# Reading a nanobody interface, change by change

Our target was a protein from Puniceicoccales annotated as a pathogenicity locus, or possibly one domain of it. The site of interest combined helical surface with neighbouring loops, and the binder was a nanobody of 117 residues.

Target sequence: MKGRGGAGTLDSLIPLAELDAFMPPRKKKETDYEALSSSFMRVPKMKVDAARALLSLGLKQIYQLEGRSPDSLFDEYKKLQPKADLELRACFRLAVYYAENQPPDPAMMELSVWRK

Starting nanobody: QVQLVESGGGLVQAGGSLRLSCAASGISVSSVSMAWYRQDPGKQRALVARIFRRGRIIYDDSVKGRFTISRDNAKNTVHLQMNSLKPEDTAVYYCNALRAAFDLEYWGQGTQVTVSS

Here is the predicted structure of the unmutated complex.
């Protein structure tokens, strides 16, 4: 169980073990078909590469993103793919925002907002 | 500025109850994920209960059935009802607010809960 004091640290965000919807790590072979048909593609502006990346982390449904640090998810993905494109981090941020904000603010549903 | 202020801690006998309160300012408790964490001396803070923005709730296994997290949007407060308290529940309890997409997390100052045997 992980918890830390102080505002803004990634270590104080919800670890994977806290979320009761977390699927066991049974890594599926990721393909474009699986990614394209995933619920993650329902996020506006979502890219198939980002959906594939989230699936490779064992996530399957949008609600599982709620409370997850997108930058930590990207760091975990980099352990699998060390040369992962930083654009995927922006996609992860967008997807987590979408999961946490319904209805989403349309101004926040642009990838350019999340590239910083 | 966002502030979270805990209250309601104290000394209670085993089997007793306490109700912790977290008053938020600068942020709406209905717009974020809210949680209670505990900290034992020399250890990292550990999640006790979390209520997500949309109302989904998770608990640590050790408190399920005994503790209840709730949110009062009108008063902008979050509560932890702690029933059937045990000496092992003794810790400092912290209120937490989280906007995960923005990597923003806020903590209160903590309130001590001491359960005597």
């Amino acid at each position: 169980m992980k918890g830390r004091g102080g505002a803004g640290t990634l270590d104080s965000l919800i670890p994977l073990a806290e979320l009761d919807a977390f699927m066991p790590p049974r890594k599926k072979k990721e393909t474009d078909y699986e990614a394209l048909s995933s619920s993650f593609m329902r996020v506006p502006k979502m890219k198939v590469d980002a959906a594939r990346a989230l699936l490779s982390l064992g996530l399957k449904q949008i609600y599982q993103l709620e409370g997850r640090s997108p930058d930590s998810l990207f760091d975990e993905y980099k352990k699998l793919q060390p040369k992962a494109d930083l654009e995927l981090r922006a996609c992860f941020r967008l997807a987590v925002y979408y999961a946490e904000n319904q209805p989403p603010d349309p101004a926040m549903m642009e990838l350019s907002v999340w590239r910083k | 500025q966002v502030q979270l202020v805990e209250s309601g801690g104290g000394l209670v006998q085993a089997g007793g109850s306490l109700r912790l309160s977290c008053a938020a300012s600068g942020i709406s408790v209905s717009s974020v994920s809210m949680a209670w964490y505990r900290q034992d001396p020399g250890k990292q803070r550990a999640l006790v209960a979390r209520i997500f923005r949309r109302g989904r709730i998770i608990y640590d296994d050790s408190v399920k059935g005994r503790f209840t997290i709730s949110r009062d949007n009108a008063k902008n407060t979050v509560h932890l009802q702690m029933n059937s308290l045990k000496p092992e529940d003794t810790a400092v309890y912290y209120c937490n607010a989280l906007r995960a997409a923005f990597d923003l997390e806020y903590w209160g100052q903590g309130t001590q809960v001491t359960v005597s045997s």

The site included target Pro70, Arg93, Val96, Tyr97, Glu100 and Trp114 in helices, and Glu66 through Ser69 and Gln102 in loops. The nanobody approached it with its CDR2 and CDR3 loops. Numbering runs sequentially along each chain and follows no antibody scheme.

All the structures and binding effects that follow, however reasonable they look, were computed rather than measured. Each trial was compared with the best design up to that point, which we'll call the reference.

## 1. R56Y

With R56Y, in CDR2, the nanobody was expected to be a weaker binder. Its Arg56 had only grazed target Tyr63 and Glu66, and the tyrosine variant could not be placed reliably. Losing a positive charge near a glutamate may have mattered, but such faint contacts explained little. The starting design remained the reference.

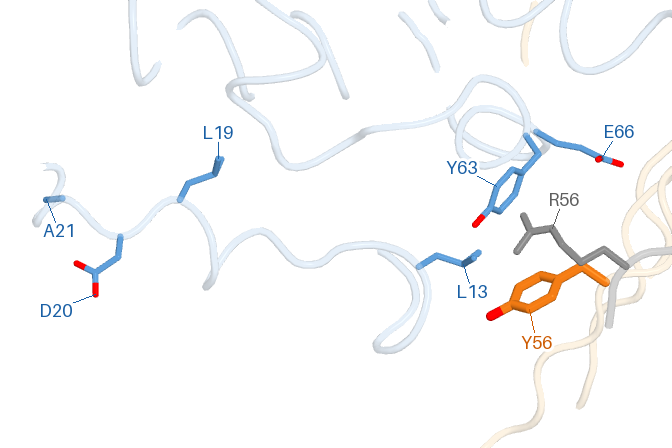
R56Y near target Tyr63 and Glu66, with the old side chain in gray, the new one in orange and target residues in blue. Throughout, dashed lines are the polar contacts of just the one model drawn; the text counts only contacts that most of the models share.

## 2. A101L

A101L, in CDR3, was expected to make a stronger binder. The nanobody's alanine had rested against target Val96, Tyr97 and Trp114. Leucine kept those neighbours and also reached Pro70 and Arg93, which suggests that it filled a largely hydrophobic patch more completely.

The pose moved as well. Binder positions 100 and 101 lost their backbone hydrogen bonds to target Glu100, and binder Phe102 left target Tyr97 and Met108. In exchange, binder Arg54 met target Glu100, and binder Asp103 formed a hydrogen bond with target Ser69. This design became the reference.

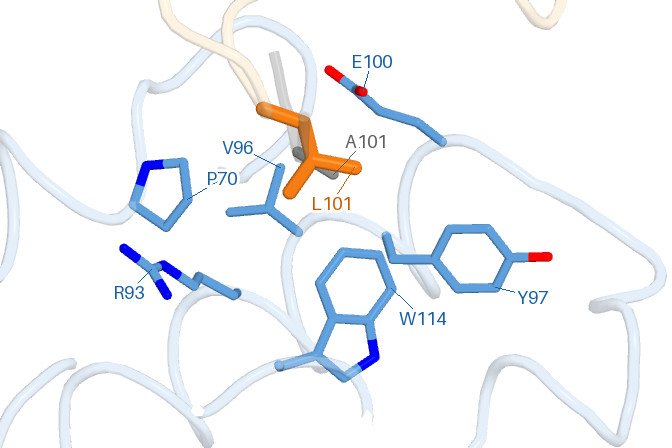
A101L among target Pro70, Arg93, Val96, Tyr97 and Trp114.

## 3. L101V

Shortening that side chain with L101V gave what was expected to be a weaker binder. Valine held on to target Arg93, Val96, Tyr97 and Trp114 but missed Pro70. Elsewhere, binder Arg54 lost target Glu100, while binder Arg53 and Phe102 gained contact with target Asn101 and Trp114, respectively. Being hydrophobic was apparently not enough without leucine's reach, and leucine stayed.

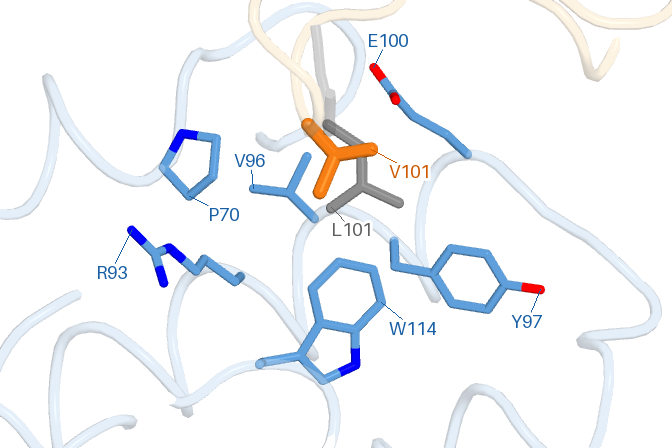
L101V with target Pro70, Val96, Tyr97 and Trp114, the old binder overlaid on the new pose.

## 4. R54H

Back in CDR2, R54H was expected to yield a much weaker binder. The arginine had lain along target Glu100 and Gln102. Histidine is shorter, stiffer and mostly uncharged, but with no dependable model of the complex we could not tell which difference counted. The change was dropped.

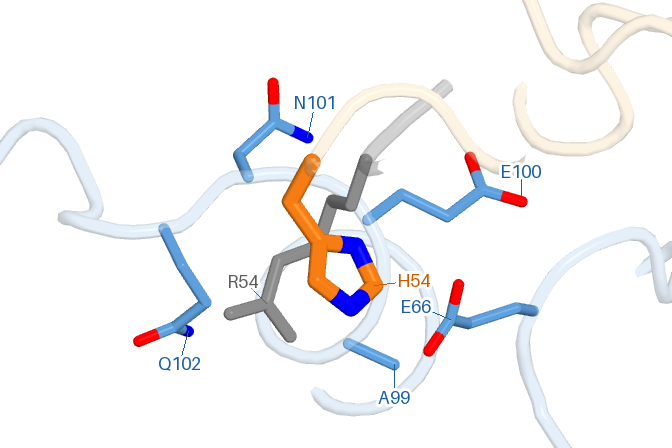
R54H beside target Glu66, Glu100 and Gln102.

## 5. R99M

A stronger binder was expected from R99M, in CDR3. Neither the arginine nor the methionine touched the target consistently, so contacts did not explain the gain. Removing the charge may have acted indirectly, perhaps on the loop's shape. Met99 joined Leu101 in the reference.

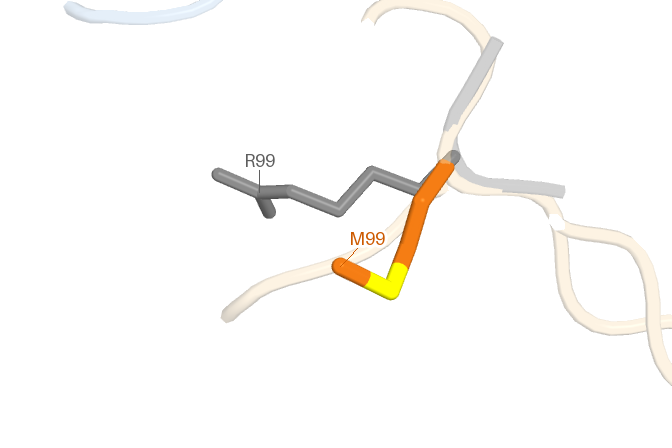
R99M, with no target residue close enough to be drawn.

## 6. D103E

The D103E variant, also in CDR3, was expected to be a weaker binder. The nanobody's aspartate had hydrogen-bonded to target Ser69 while sitting near the like charge of Asp71. Glutamate kept that bond, pressed against Ser69 and added a bond to Ser72, but the repulsive neighbour remained and the pose shifted. The longer side chain may have bought its extra bond at a cost to the overall fit. Asp103 was retained.

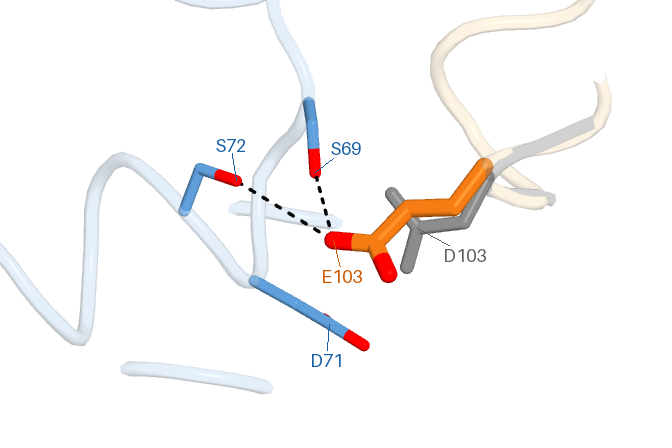
D103E near target Ser69, Asp71 and Ser72, the old binder overlaid on the new pose.

## 7. L101V

L101V returned, now alongside Met99, and was expected to make a much weaker binder. Valine again lost target Pro70 while keeping the rest of the patch, and this time the nanobody moved. Seeing the same loss in both backgrounds supported the idea that this position needed length. The reference kept its leucine.

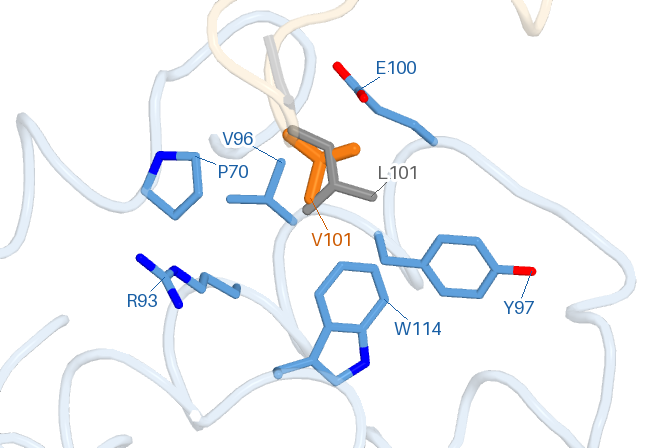
L101V facing target Pro70, Arg93, Val96 and Trp114, the old binder overlaid on the new pose.

## 8. R53Y

After R53Y, in CDR2, the design was expected to be a far weaker binder. Binder Arg53 had made hydrogen bonds to target Asn101 and the backbone of Glu100. The tyrosine variant had no trustworthy placement, so we could only suspect that a bulky, rigid ring suited this polar spot poorly. It was set aside.

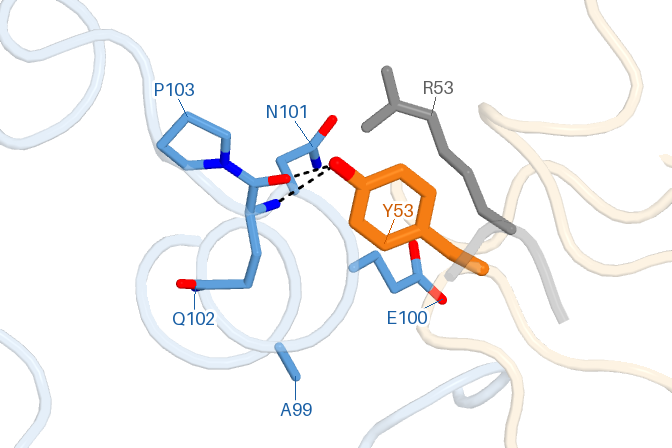
R53Y near target Glu100, Asn101 and Gln102.

## 9. R53H

R53H put a smaller ring there, and a weaker binder was expected. Histidine kept the bond to the backbone of target Glu100 and leaned on that residue, but lost the bond to Asn101. With tyrosine also faring poorly, the position seemed to prefer a flexible side chain to a ring. The reference was unchanged.

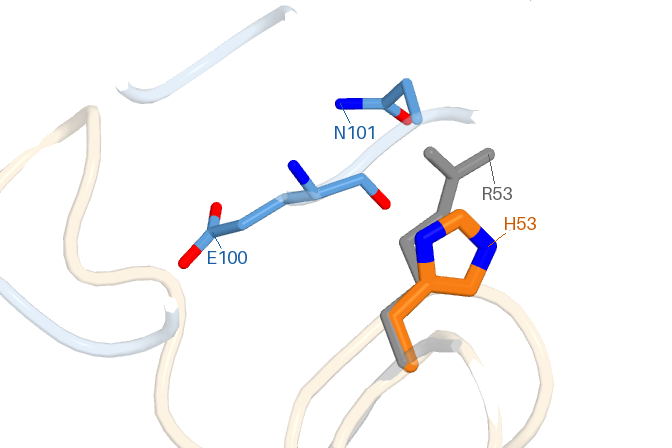
R53H with target Glu100 and Asn101, the old binder overlaid on the new pose.

## 10. R54N

Next door, R54N was expected to leave the nanobody a much weaker binder. Arginine's contacts with target Glu100 and Gln102 gave way to a complex too uncertain to interpret. A small amide was evidently no substitute in this background, and Arg54 stayed.

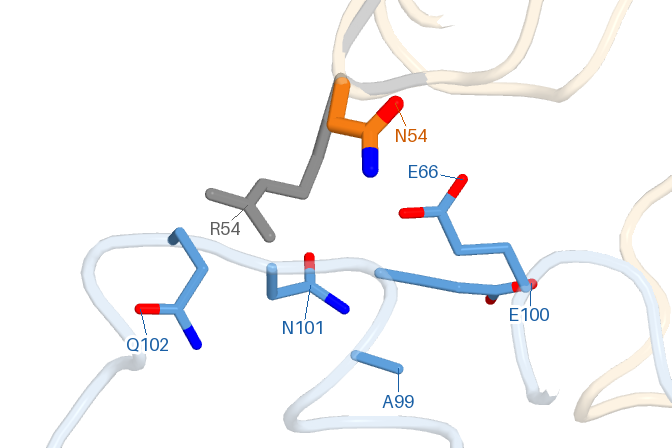
R54N near target Glu66, Glu100 and Gln102, the variant overlaid on the earlier design's pose.

## 11. R54H

Tried with Met99 present, R54H was once more expected to be a much weaker binder. This time we had a pose to read. Histidine touched target Glu100, gave up Gln102, and lay against Glu66 with a hydrogen bond to it. That new bond did not rescue the variant, and it was discarded.

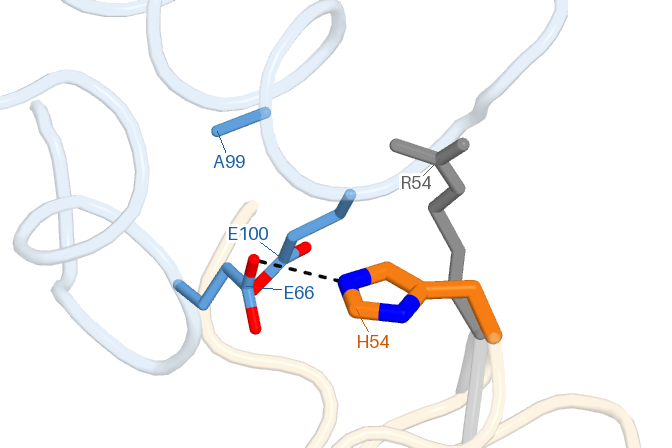
R54H with target Glu66, Ala99 and Glu100, the old binder overlaid on the new pose.

## 12. L98I

L98I, in CDR3, produced a design expected to be a weaker binder. The nanobody's leucine had sat against target Gly67, whereas isoleucine only brushed Gly67 and Leu13 in an altered pose. Glycine leaves the backbone exposed for close packing, and moving the side chain's branch probably spoiled that fit. Leu98 was kept.

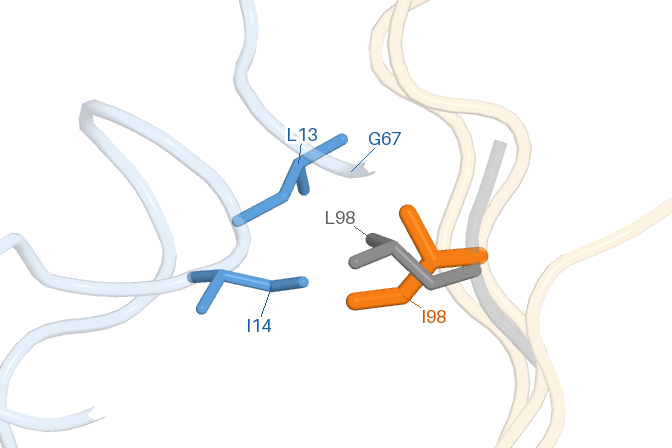
L98I near target Leu13, Ile14 and Gly67, the old binder overlaid on the new pose.

## 13. R54Y

The expectation for R54Y was a far weaker binder. Tyrosine still contacted target Glu100 but, unlike arginine, did not engage Gln102. Its large neutral ring seemed a poor match for this acidic, polar surface, though the lost contact alone hardly explained so large a drop. The reference stood.

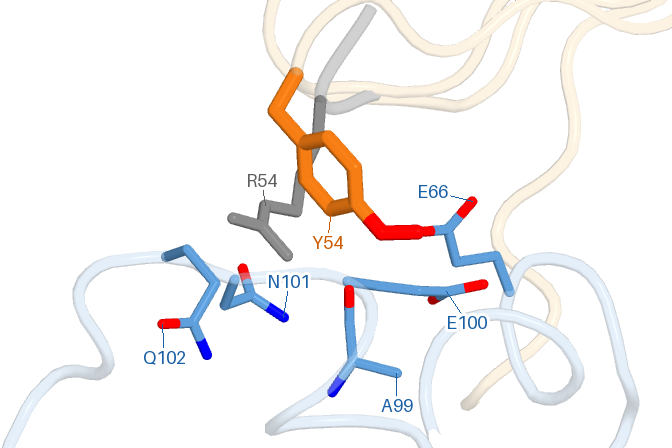
R54Y beside target Glu66, Glu100 and Gln102.

## 14. L101F

Enlarging the CDR3 side chain with L101F was expected to give a much weaker binder. Phenylalanine touched the same target residues as leucine: Pro70, Arg93, Val96, Tyr97 and Trp114. Binder Arg54 even gained a salt bridge to target Glu66. The pose shifted, however, suggesting that the ring fitted only by displacing the nanobody. Leucine stayed, apparently well sized between valine and phenylalanine.

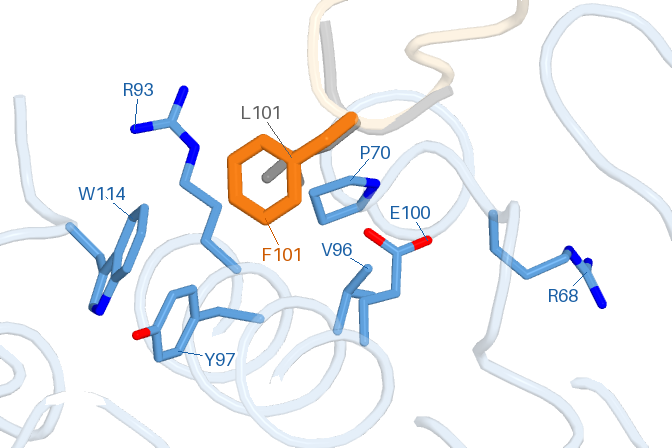
L101F among target Pro70, Arg93, Val96, Tyr97 and Trp114, the old binder overlaid on the new pose.

## 15. R53Q

With R53Q, the nanobody was expected to be a stronger binder. Glutamine gave up arginine's hydrogen bonds to target Asn101 and the Glu100 backbone, and simply rested against Glu100. So neither those bonds nor the positive charge was essential. A slim, flexible, neutral side chain may have been easier to accommodate than arginine or either ring, although the contacts did not establish why. Gln53 entered the reference, alongside Met99 and Leu101.

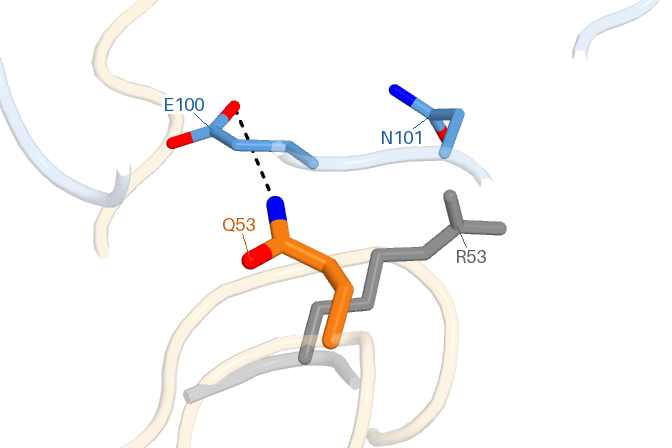
R53Q next to target Glu100 and Asn101.

## 16. R54T

R54T was expected to be about as strong a binder as the reference. Threonine kept contact with target Glu100, lost Gln102, and met Glu66 through both packing and a hydrogen bond. Histidine had made those same contacts and fared much worse, so contacts could not account for the difference. Threonine's compact shape may have helped, or the new neighbouring Gln53 may have made the position more tolerant. With no clear gain, Arg54 remained.

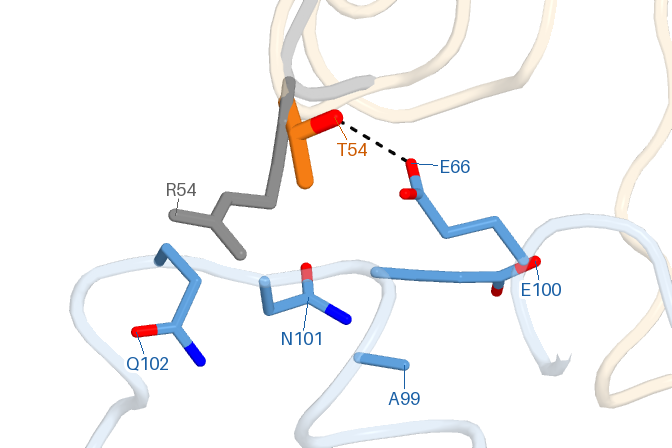
R54T near target Glu66, Glu100 and Gln102.

## 17. F52K

A far weaker binder was expected from F52K, in CDR2. The nanobody's phenylalanine had covered target Glu66 and Gly67, and the lysine variant found no reliable position. A positive charge near a glutamate might sound attractive, but this stretch of loop probably needed the flat face of a ring. Phe52 stayed.

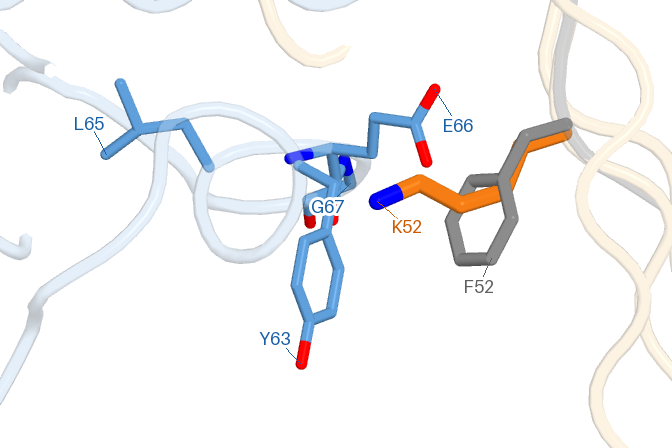
F52K near target Tyr63, Glu66 and Gly67, the variant overlaid on the earlier design's pose.

## 18. F52Y

F52Y left us with a design expected to be neither a clearly stronger nor a clearly weaker binder. Tyrosine still lay against target Glu66, though no longer Gly67, and its hydroxyl gained no hydrogen bond to the target. This fitted the idea that the ring was what mattered. The reference kept phenylalanine.

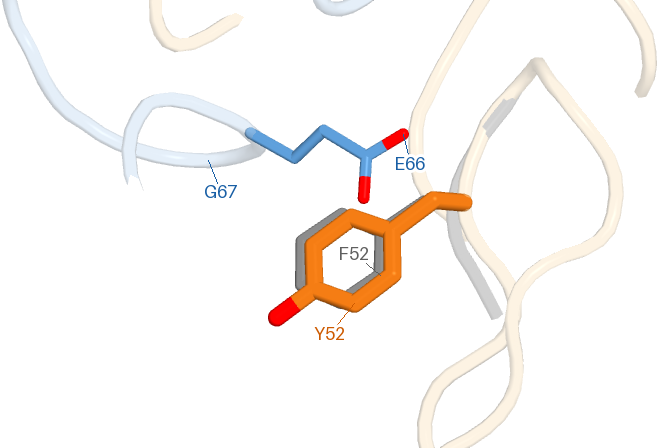
F52Y with target Glu66 and Gly67.

## 19. R56K

R56K preserved the charge, yet was expected to make a much weaker binder. By now binder Arg56 was well engaged, lying against target Tyr63, hydrogen-bonding to its backbone and forming a salt bridge with Glu66. Lysine held no lasting contact, and the pose moved. Since tyrosine had also fared poorly, arginine's reach and broad, charged guanidinium group probably both mattered. The change was not kept.

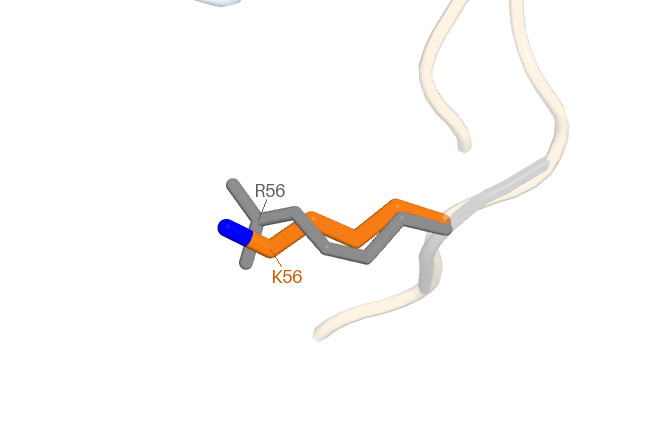
R56K, the old binder overlaid on the new pose, with no target residue close enough to be drawn.

## What this target wants

The best design carried R53Q+R99M+A101L. It was expected to be a far stronger binder than the starting nanobody, and its interface was modelled with confidence.

Final nanobody: QVQLVESGGGLVQAGGSLRLSCAASGISVSSVSMAWYRQDPGKQRALVARIFQRGRIIYDDSVKGRFTISRDNAKNTVHLQMNSLKPEDTAVYYCNALMALFDLEYWGQGTQVTVSS

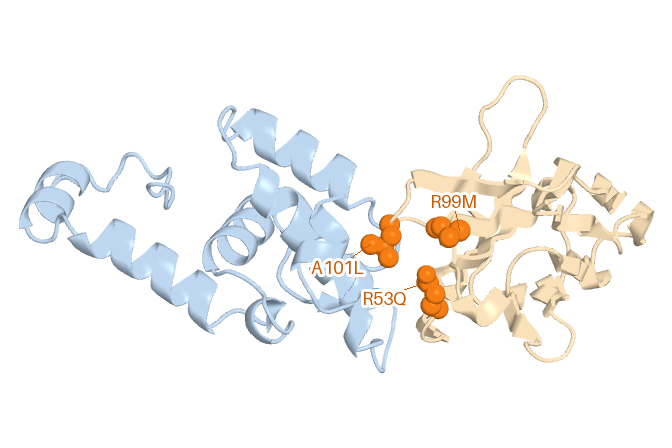
The final complex, with the target in pale blue, the binder in pale orange and the side chains that differ from the start as orange spheres.

In the binder's CDR3, the predictions favored leucine at 101, spanning target Pro70, Arg93, Val96, Tyr97 and Trp114. Alanine and valine seemed too short, and phenylalanine too bulky. They preferred leucine to isoleucine at 98, against target Gly67, and aspartate to glutamate at 103, by target Ser69. Binder Ala100 touched target Gly67 and Arg68 but was never varied. Methionine was favored over arginine at 99, with no direct contact to explain it.

In CDR2, the predictions favored an aromatic ring at 52, over target Glu66, and glutamine at 53, against target Glu100. Position 54 suited arginine, with threonine comparable when Gln53 was present. Position 56 called for arginine, engaging target Tyr63 and Glu66.

The predictions argued against rings at 53 and 54, asparagine at 54, lysine at 52, and lysine or tyrosine at 56. Across this site, they tended to reward a side chain of fitting size and shape more than an extra hydrogen bond or salt bridge.